Designing a minibinder against bacterioferritin

A binder for an exposed helical surface must cover nonpolar side chains without stranding the polar groups beside them, which give up water when they are buried. This site on bacterioferritin, a bacterial iron-storage protein, poses that problem: isoleucines, valines and alanines lie among glutamines, threonines and charged residues, with a proline-containing loop alongside.

Target sequence: MDEKLKALIEGLNRDLNAEINTIIRYIRHASVMKGLAGHEVRELLQQEITDEVKHATYIADKIVALGGTPKVQPEAPSEVFDWREVLQDSLKFELEAIAGYRERARQAEAVGDIGLRATLEMFAEDETRHKEEIERLLGGPPL

Starting binder sequence: MFDWAELVSAISKGDPELEEAFREFFELARRYAGVGDPNSPEAKEYRRQQAEFLRRIFEIMERES

Structure prediction before any mutation:
């Protein structure tokens, strides 16, 4: 297997597991949100889950199409119950996702897969929108 | 094609009601994977059904917490 292609598949597997862990974390955190502010956070997480599931599904199928094997390694989400801490935790992972998709798009172009690059750039845009929505609820970028 | 069954089993922790709810949630996502236009009737129907399955999952988890 080409070294660049192998590195791309390994990176996509990291992205896949980050998406899976985000889906699990969002469901867990949304299920424990209470009160007026918690309601707003739950609504946001429910909206964002749609994108994360689409990302995970696309990435898993793409790994197979490239001759790789999707690896599913779910992790227990953080034990946070305060709505502000849930958003701060989520913001951290959104920033990591943006950085990951930026690097993955570069790798996709390097192997000549322009369709994958374009899709990964759209995923980065989705995560940027998520980041900005979280920041709005927190009253601006974290300190 | 990627099979969600492994993930569903891992996160349902032996609860058959939760397992069914997660299975349906992820199968719905697979069914609508090709829908790109967020304003299409298909995308609106997906979001409606997804919200229903998520509500069911939240109810099960709240009883267990």
């Amino acid at each position: 297997m080409d070294e660049k292609l192998k590195a791309l598949i390994e990176g996509l597997n990291r992205d896949l597991n980050a998406e899976i862990n985000t889906i699990i974390r969002y469901i867990r955190h949304a299920s424990v949100m209470k009160g007026l502010a918690g309601h707003e956070v739950r609504e946001l997480l429910q909206q964002e889950i749609t994108d994360e599931v689409k990302h995970a599904t696309y990435i898993a199928d793409k790994i197979v199409a490239l001759g790789g094997t999707p690896k599913v390694q779910p992790e227990a989400p953080s034990e946070v119950f305060d709505w502000r801490e849930v958003l701060q935790d989520s913001l951290k992972f959104e920033l990591e996702a943006i950085a990951g998709y930026r690097e993955r798009a570069r790798q996709a172009e390097a192997v000549g897969d322009i369709g994958l690059r374009a899709t990964l750039e759209m995923f980065a845009e989705d995560e940027t929108r998520h980041k900005e929505e979280i920041e709005r609820l927190l009253g601006g970028p974290p300190l | 094609m990627f099979d969600w069954a492994e993930l569903v089993s891992a996160i349902s922790k032996g609860d058959p009601e939760l397992e069914e709810a997660f299975r349906e949630f992820f199968e719905l996502a697979r069914r609508y994977a090709g829908v790109g236009d967020p304003n299409s009737p298909e995308a609106k129907e997906y979001r409606r059904q997804q919200a229903e399955f998520l509500r069911r999952i939240f109810e099960i988890m709240e009883r267990e917490s």

The binder has 65 residues and three helices. Its N-terminal loop and helix 1 lie against target Ile20, Ile24, Ala56, Thr57 and Ala60, and the target loop around Val72. Helix 2 covers target Ile23, Ile27, Ile49 and Val53, while helix 3 runs from target Thr50 toward Ile27 and Ser31.

Every structure and outcome here is a computed prediction, not a laboratory measurement. Each trial alters the running best, initially the starting design, and residues belong to the binder unless identified as the target's.

1. p.Ala29Gly with p.Ile57Ala versus the running best: the predicted advantage in binding goes to the running best. Ala29 in helix 2 rests on target Val53, and Ile57 in helix 3 grazes target Ile27. Both changes remove nonpolar surface, which may be the cost, but the variant cannot be placed reliably on the target, so its contacts are unknown.

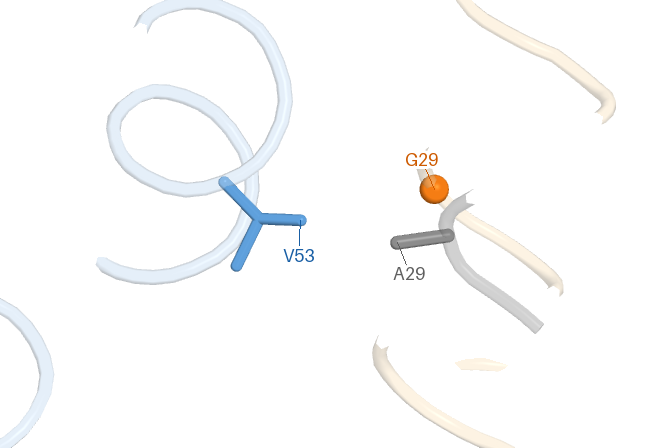
p.Ala29Gly beside target Val53, with the old side chain gray, the new one orange and target residues blue, as in all close-ups. Each close-up shows one of several predicted models, with close polar atoms joined by dashes; a bond that most other predictions lack is treated as absent in the text.

2. The p.Ile11Phe, p.Phe26Ala variant is predicted to lose affinity. Ile11 in helix 1 covers target Ile24, and Phe26 in helix 2 covers target Ile23. No dependable arrangement emerges for the variant. Crowding at position 11 and a cavity at position 26 are both plausible, and this trial cannot separate them.

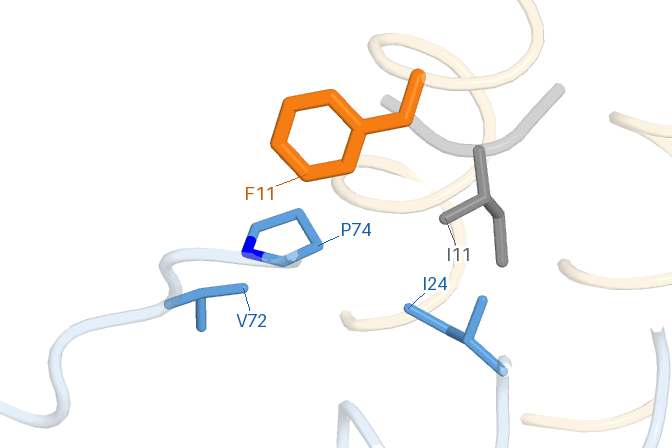
p.Ile11Phe near target Ile24, Val72 and Pro74, with the variant laid onto the earlier pose.

3. Per the predictions, p.Leu54Val with p.Ile57Arg appears to compromise binding. Leu54 in helix 3 nestles among target Ile27, Gln46 and Ile49, while Ile57 lies at the edge of target Ile27. The variant's placement is uncertain, but valine has less reach than leucine, and arginine may bring a charge too close to a nonpolar patch.

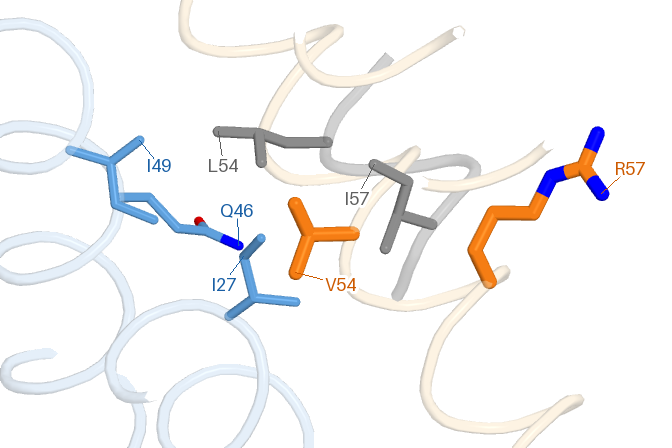
p.Leu54Val and p.Ile57Arg with target Ile27, Gln46 and Ile49.

4. Carrying p.Leu28Ile and p.Tyr46Ala, the design is expected to bind more weakly than the running best. Leu28 in helix 2 has no lasting target contact, whereas Tyr46 in helix 3 leans on target Thr50. With no trustworthy complex to inspect, we can only infer that the lost ring matters, or that beta-branched isoleucine suits the helix less well.

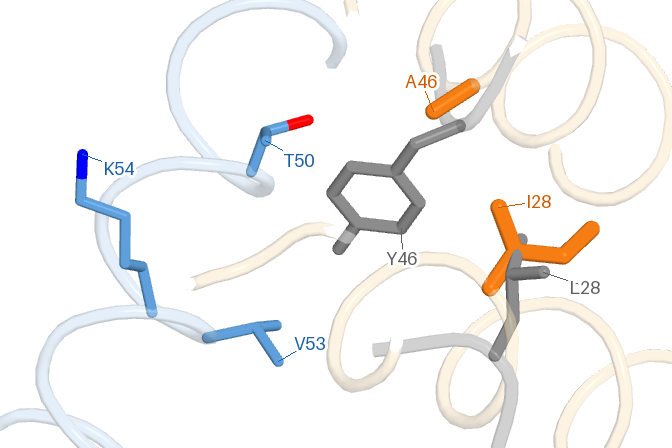
p.Tyr46Ala and p.Leu28Ile with target Thr50, Val53 and Lys54.

5. p.Val35Ile with p.Gln50Met versus the running best: modelled binding favors the running best. Val35, in a loop, brushes target Lys54, and Gln50 in helix 3 hydrogen-bonds to target Thr50. Methionine is a poor substitute for an amide in such a bond, though the variant's position is too uncertain to show which change is responsible.

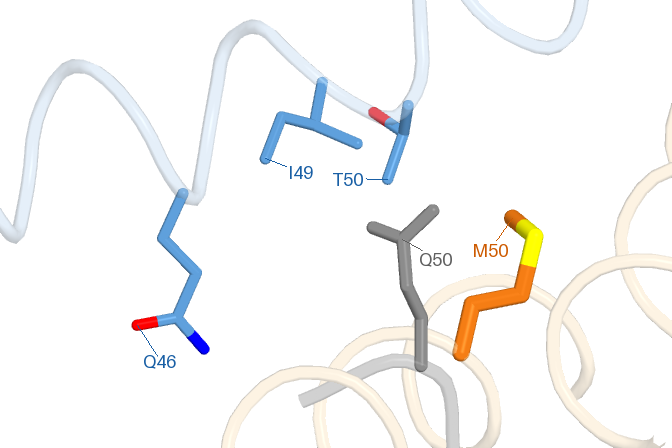
p.Gln50Met with target Gln46, Ile49 and Thr50.

6. The p.Phe2Ile, p.Leu7Lys variant loses predicted affinity. Phe2 in the N-terminal loop lies against target Ala60, Pro70 and Val72, with a backbone hydrogen bond to target Asp61. Leu7 in helix 1 meets target Ile20, Val72 and Pro74. The variant finds no convincing fit, perhaps because this nonpolar patch loses an aromatic partner and is offered a charge.

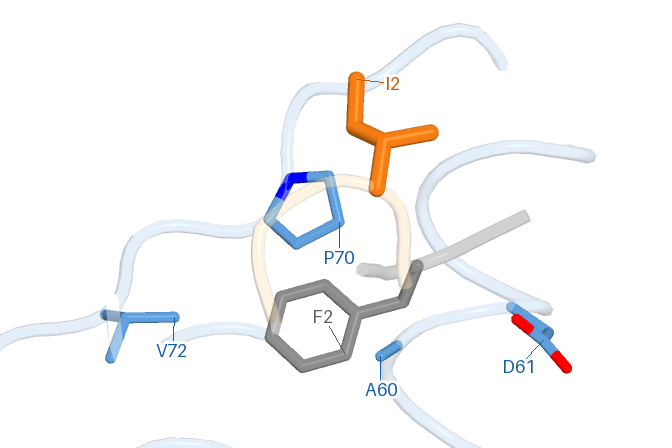
p.Phe2Ile, overlaid on the earlier pose, with target Ala60, Asp61, Pro70 and Val72.

7. As computed, p.Phe26Asp with p.Glu62Asp appears to weaken binding. Phe26 covers target Ile23, while Glu62 in helix 3 only just reaches target Ser31. The new contacts cannot be assigned, but a carboxylate is costly to bury against isoleucine, making position 26 the likelier cause. The starting design remains the running best.

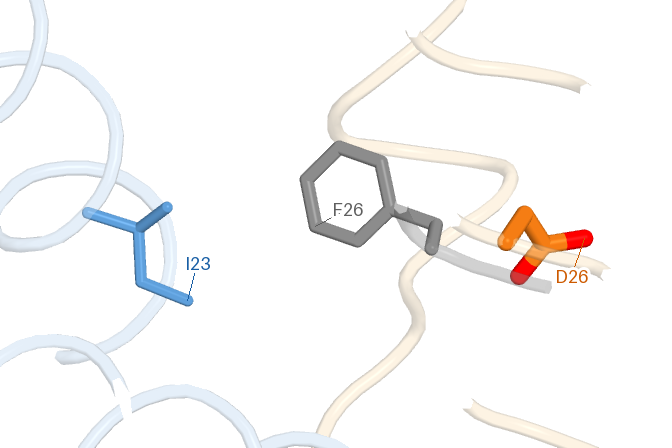
p.Phe26Asp beside target Ile23, with the variant superimposed on the earlier pose.

8. Carrying p.Arg47Lys and p.Ala51Ile, the design is predicted to bind more strongly than the running best. Neither of the original helix 3 residues holds a steady contact. Lys47 now hydrogen-bonds to target Gln47 and rests on target Thr50, while Ile51 skims target Gln46, Gln47 and Thr50. Lysine plausibly suits this polar stretch by offering both an amine and a hydrocarbon stem. Elsewhere, Trp4, Tyr32 and Ala33 gain contact with target Val53, Lys54 and Thr57, respectively, although Gln50 loses its hydrogen bond. Both changes are carried forward and share the credit.

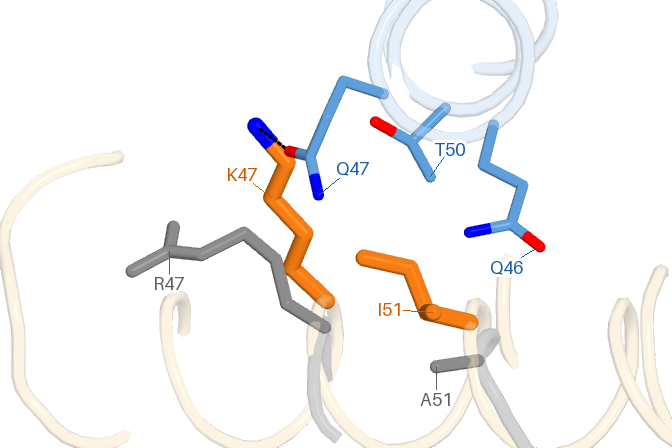
p.Arg47Lys and p.Ala51Ile with target Gln46, Gln47 and Thr50.

9. p.Lys47Arg with p.Glu62Lys versus the running best: a large predicted advantage to the running best. There, Lys47 engages target Gln47 and Thr50, and Glu62 forms a salt bridge with target Arg42. The variant has no reliable placement. Restoring arginine may forfeit the lysine's contacts, while the charge reversal could repel target Arg42.

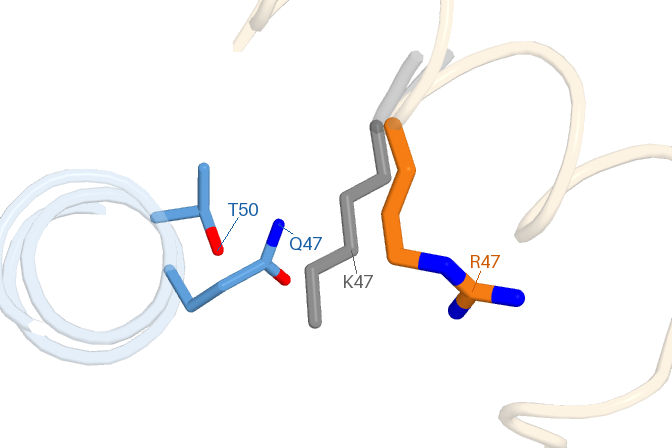
p.Lys47Arg, laid onto the earlier pose, with target Gln47 and Thr50.

10. The p.Phe25Gly, p.Ile51Phe, p.Met61Phe variant is predicted to lose a great deal of affinity. Phe25 in helix 2 covers target Ile49 and Val53. In helix 3, Ile51 lightly touches the area around target Gln47, and Met61 meets target Ile27 and Ser31. The variant's geometry is unresolved, but glycine could leave a hole while the new rings crowd the interface.

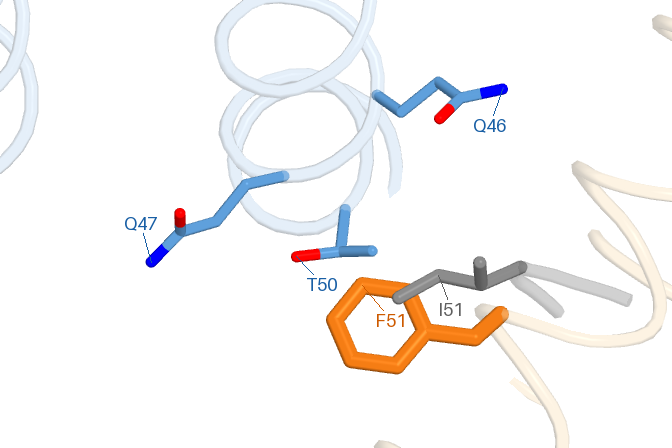
p.Ile51Phe with target Gln46, Gln47 and Thr50.

11. Per the predictions, combining p.Leu7Val, p.Ala10Phe and p.Arg55Asp appears to boost binding greatly. In helix 1, Leu7 touches target Ile20 and Pro74, whereas Val7 touches target Ile20 and Ile24. Ala10 has no steady partner, but Phe10 spreads across target Ile24, Pro74, Glu75 and Ala76. In helix 3, Arg55 merely grazes target Glu43 and Gln46, while Asp55 forms a salt bridge with target Arg42 and a hydrogen bond with target Gln46. Glu6 also gains target Val72, and Trp4 leaves target Ile20 and Thr57. Better loop coverage and complementary charge may both contribute, and all three changes are carried forward.

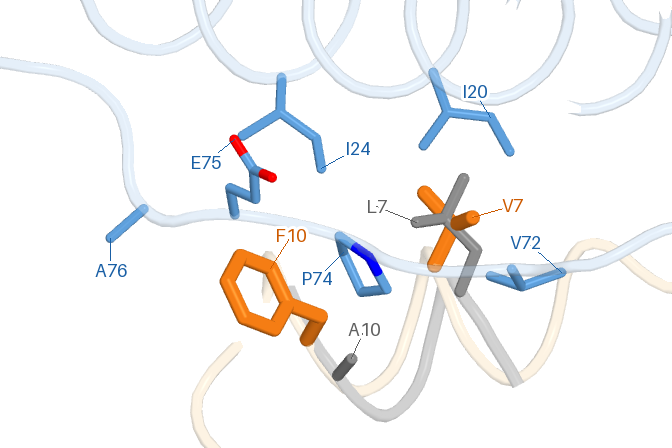
p.Leu7Val and p.Ala10Phe with target Ile20, Ile24, Val72, Pro74, Glu75 and Ala76.

12. Carrying p.Phe58Glu and p.Met61Leu, the design is expected to bind far more weakly than the running best. Phe58 in helix 3 fills the space among target Ile27, Ala30, Ser31, Arg42 and Gln46. Glu58 still touches target Ser31 and forms salt bridges with target Lys34 and Arg42, but gives up the nonpolar partners. Leu61 trades methionine's hold on target Ile27 for glancing contacts around target Ser31, and Phe25 shifts from target Val53 to Ile27. The new ion pairs apparently fail to repay the lost packing.

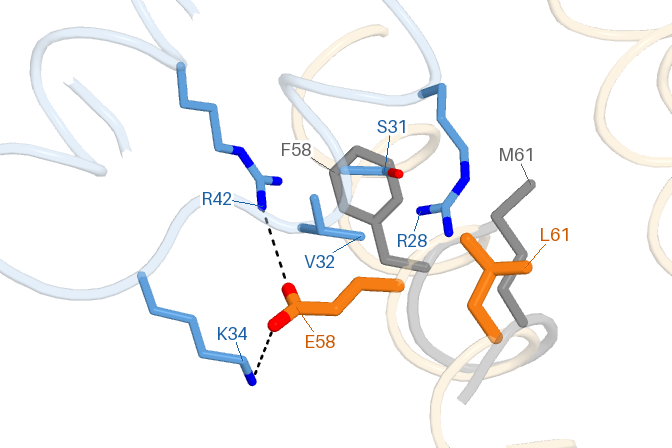
p.Phe58Glu and p.Met61Leu with target Arg28, Ser31, Val32, Lys34 and Arg42, the old binder laid onto the new pose.

13. p.Tyr32Phe with p.Met61Leu versus the running best: computed binding favors the running best. Tyr32 in helix 2 lies against target Thr50 and Lys54, whereas Phe32 keeps no steady contact. Position 61 moves from target Ile27 to Ser31, and Ile51 picks up target Thr50. The tyrosine hydroxyl may help seat its ring on this polar surface, though its effect is not isolated.

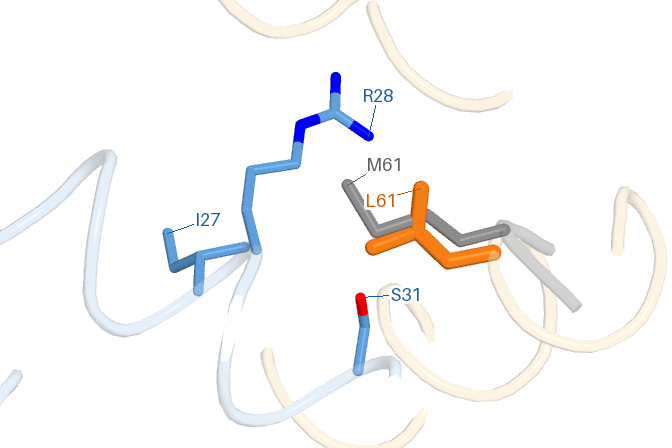
p.Met61Leu with target Ile27, Arg28 and Ser31.

14. The p.Ala29Gly, p.Glu64Leu variant gains predicted affinity. Ala29 rests on target Val53, which Gly29 scarcely reaches. Position 64 in helix 3 has no steady target contact before or after, and Glu62 loses its salt bridge to target Arg42. These contacts do not explain the gain. Both changes are carried forward. Gly29 also appears in the losing pair of trial 1, so a failed pair need not condemn each member.

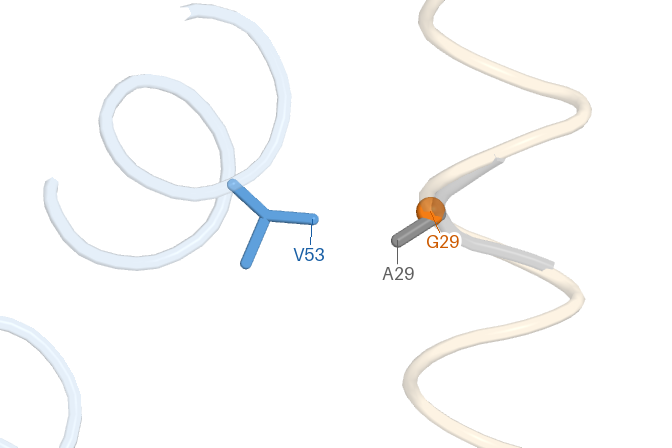
p.Ala29Gly beside target Val53.

15. As modelled, combining p.Pro38Ser, p.Ala43Gly and p.Phe58Glu appears to compromise binding. Positions 38, in a loop, and 43, in helix 3, make no lasting target contact in either form, though both changes could loosen the fold. Glu58 touches target Ser31, pairs with target Arg42 and hydrogen-bonds to target Gln46, but lacks the ring's contact with target Ile27 and Ala30. Elsewhere, Arg30 gains a salt bridge to target Asp61 while Trp4 and Ala33 lose packing. As in trial 12, polar gains seem not to offset nonpolar losses.

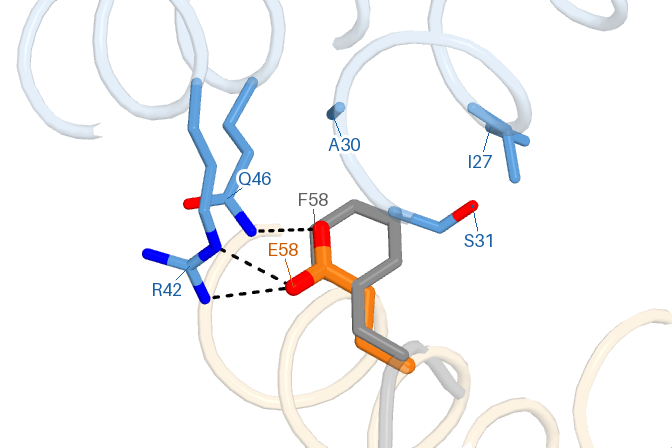
p.Phe58Glu with target Ile27, Ala30, Ser31, Arg42 and Gln46.

16. Carrying p.Phe10His and p.Ala33Leu, the design is predicted to be a weaker binder than the running best. Phe10 spans target Ile24 and Pro74 through Ala76, but His10 retains only target Pro74. Leu33 in helix 2 keeps alanine's contacts with target Lys54 and Thr57 and adds target Tyr58. The smaller, more polar ring at position 10 is therefore the likelier cause.

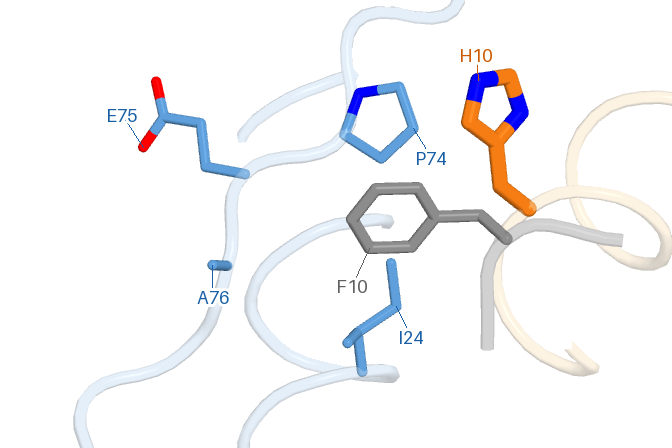
p.Phe10His with target Ile24, Pro74, Glu75 and Ala76.

17. p.Val8Ile with p.Met61Leu versus the running best: roughly a tie in predicted binding, so neither change is kept. Position 8 in helix 1 has no steady partner either way. Met61 rests on target Ile27, while Leu61 only brushes target Ile27 and Ser31. This tolerance suggests that the losses in trials 12 and 13 owe more to p.Phe58Glu and p.Tyr32Phe, although the backgrounds differ.

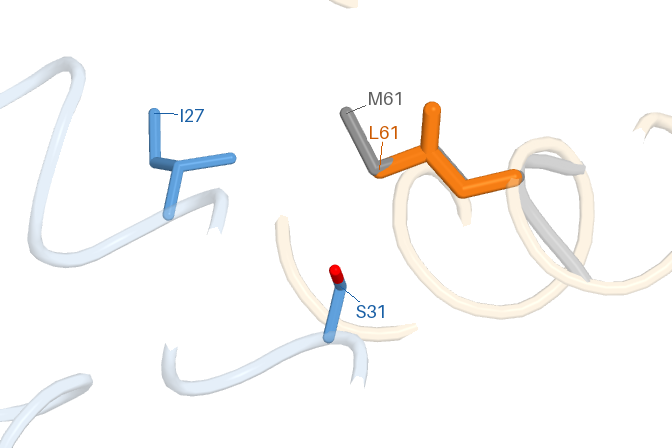
p.Met61Leu with target Ile27 and Ser31.

18. The p.Phe10Arg, p.Ile51Gln, p.Asp55Glu variant suffers a large loss of predicted affinity. Of phenylalanine's partners, Arg10 keeps only target Pro74. Gln51 replaces isoleucine's packing against target Gln46 with hydrogen bonds to target Gln46 and Thr50. Glu55 preserves the hydrogen bond to target Gln46 but loses the salt bridge to target Arg42, suggesting that length matters as well as charge. Lys47, Gln50 and Leu54 also lose contact with target Gln47, Thr50 and Ile49, respectively. No single change can be assigned the blame.

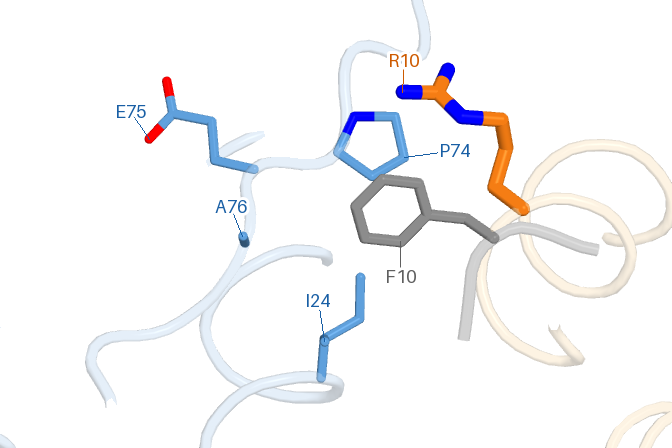
p.Phe10Arg with target Ile24, Pro74, Glu75 and Ala76.

The best design overall comes from trial 14. It carries p.Leu7Val, p.Ala10Phe, p.Ala29Gly, p.Arg47Lys, p.Ala51Ile, p.Arg55Asp and p.Glu64Leu. Its interface is modelled with confidence, and its predicted binding is far better than that of the starting design.

Final binder sequence: MFDWAEVVSFISKGDPELEEAFREFFELGRRYAGVGDPNSPEAKEYKRQQIEFLDRIFEIMERLS

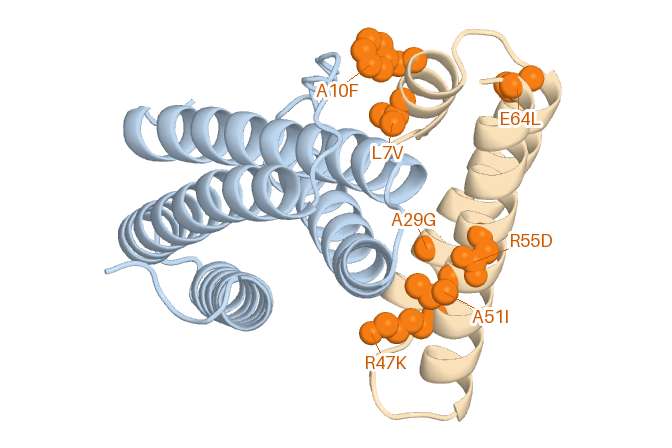
The whole final complex, with the target pale blue, the binder pale orange and side chains that differ from the start as orange spheres.

What does this target want from a binder? Because the changes come in groups, each positional preference is an inference. The predictions favor a broad nonpolar face, with Phe25 and Phe26 over target Ile49, Val53 and Ile23, and Leu54 and Phe58 around target Ile27. Phe2, Trp4, Val7 and Ile11 extend that face, and a large nonpolar ring at position 10 links target Ile24 to the target loop at Pro74.

Along the polar edge, the predictions favor Lys47 by target Gln47, Ile51 against target Gln46, Tyr32 on target Thr50 and Lys54, and a short acidic side chain at position 55 facing target Arg42. Position 61 appears to accept methionine or leucine. The predictions disfavor variants that strip the rings from positions 25 or 26, put charge at positions 7, 26 or 58, or make position 10 polar. On this surface, added hydrogen bonds and salt bridges appear to help only when the nonpolar packing is largely preserved.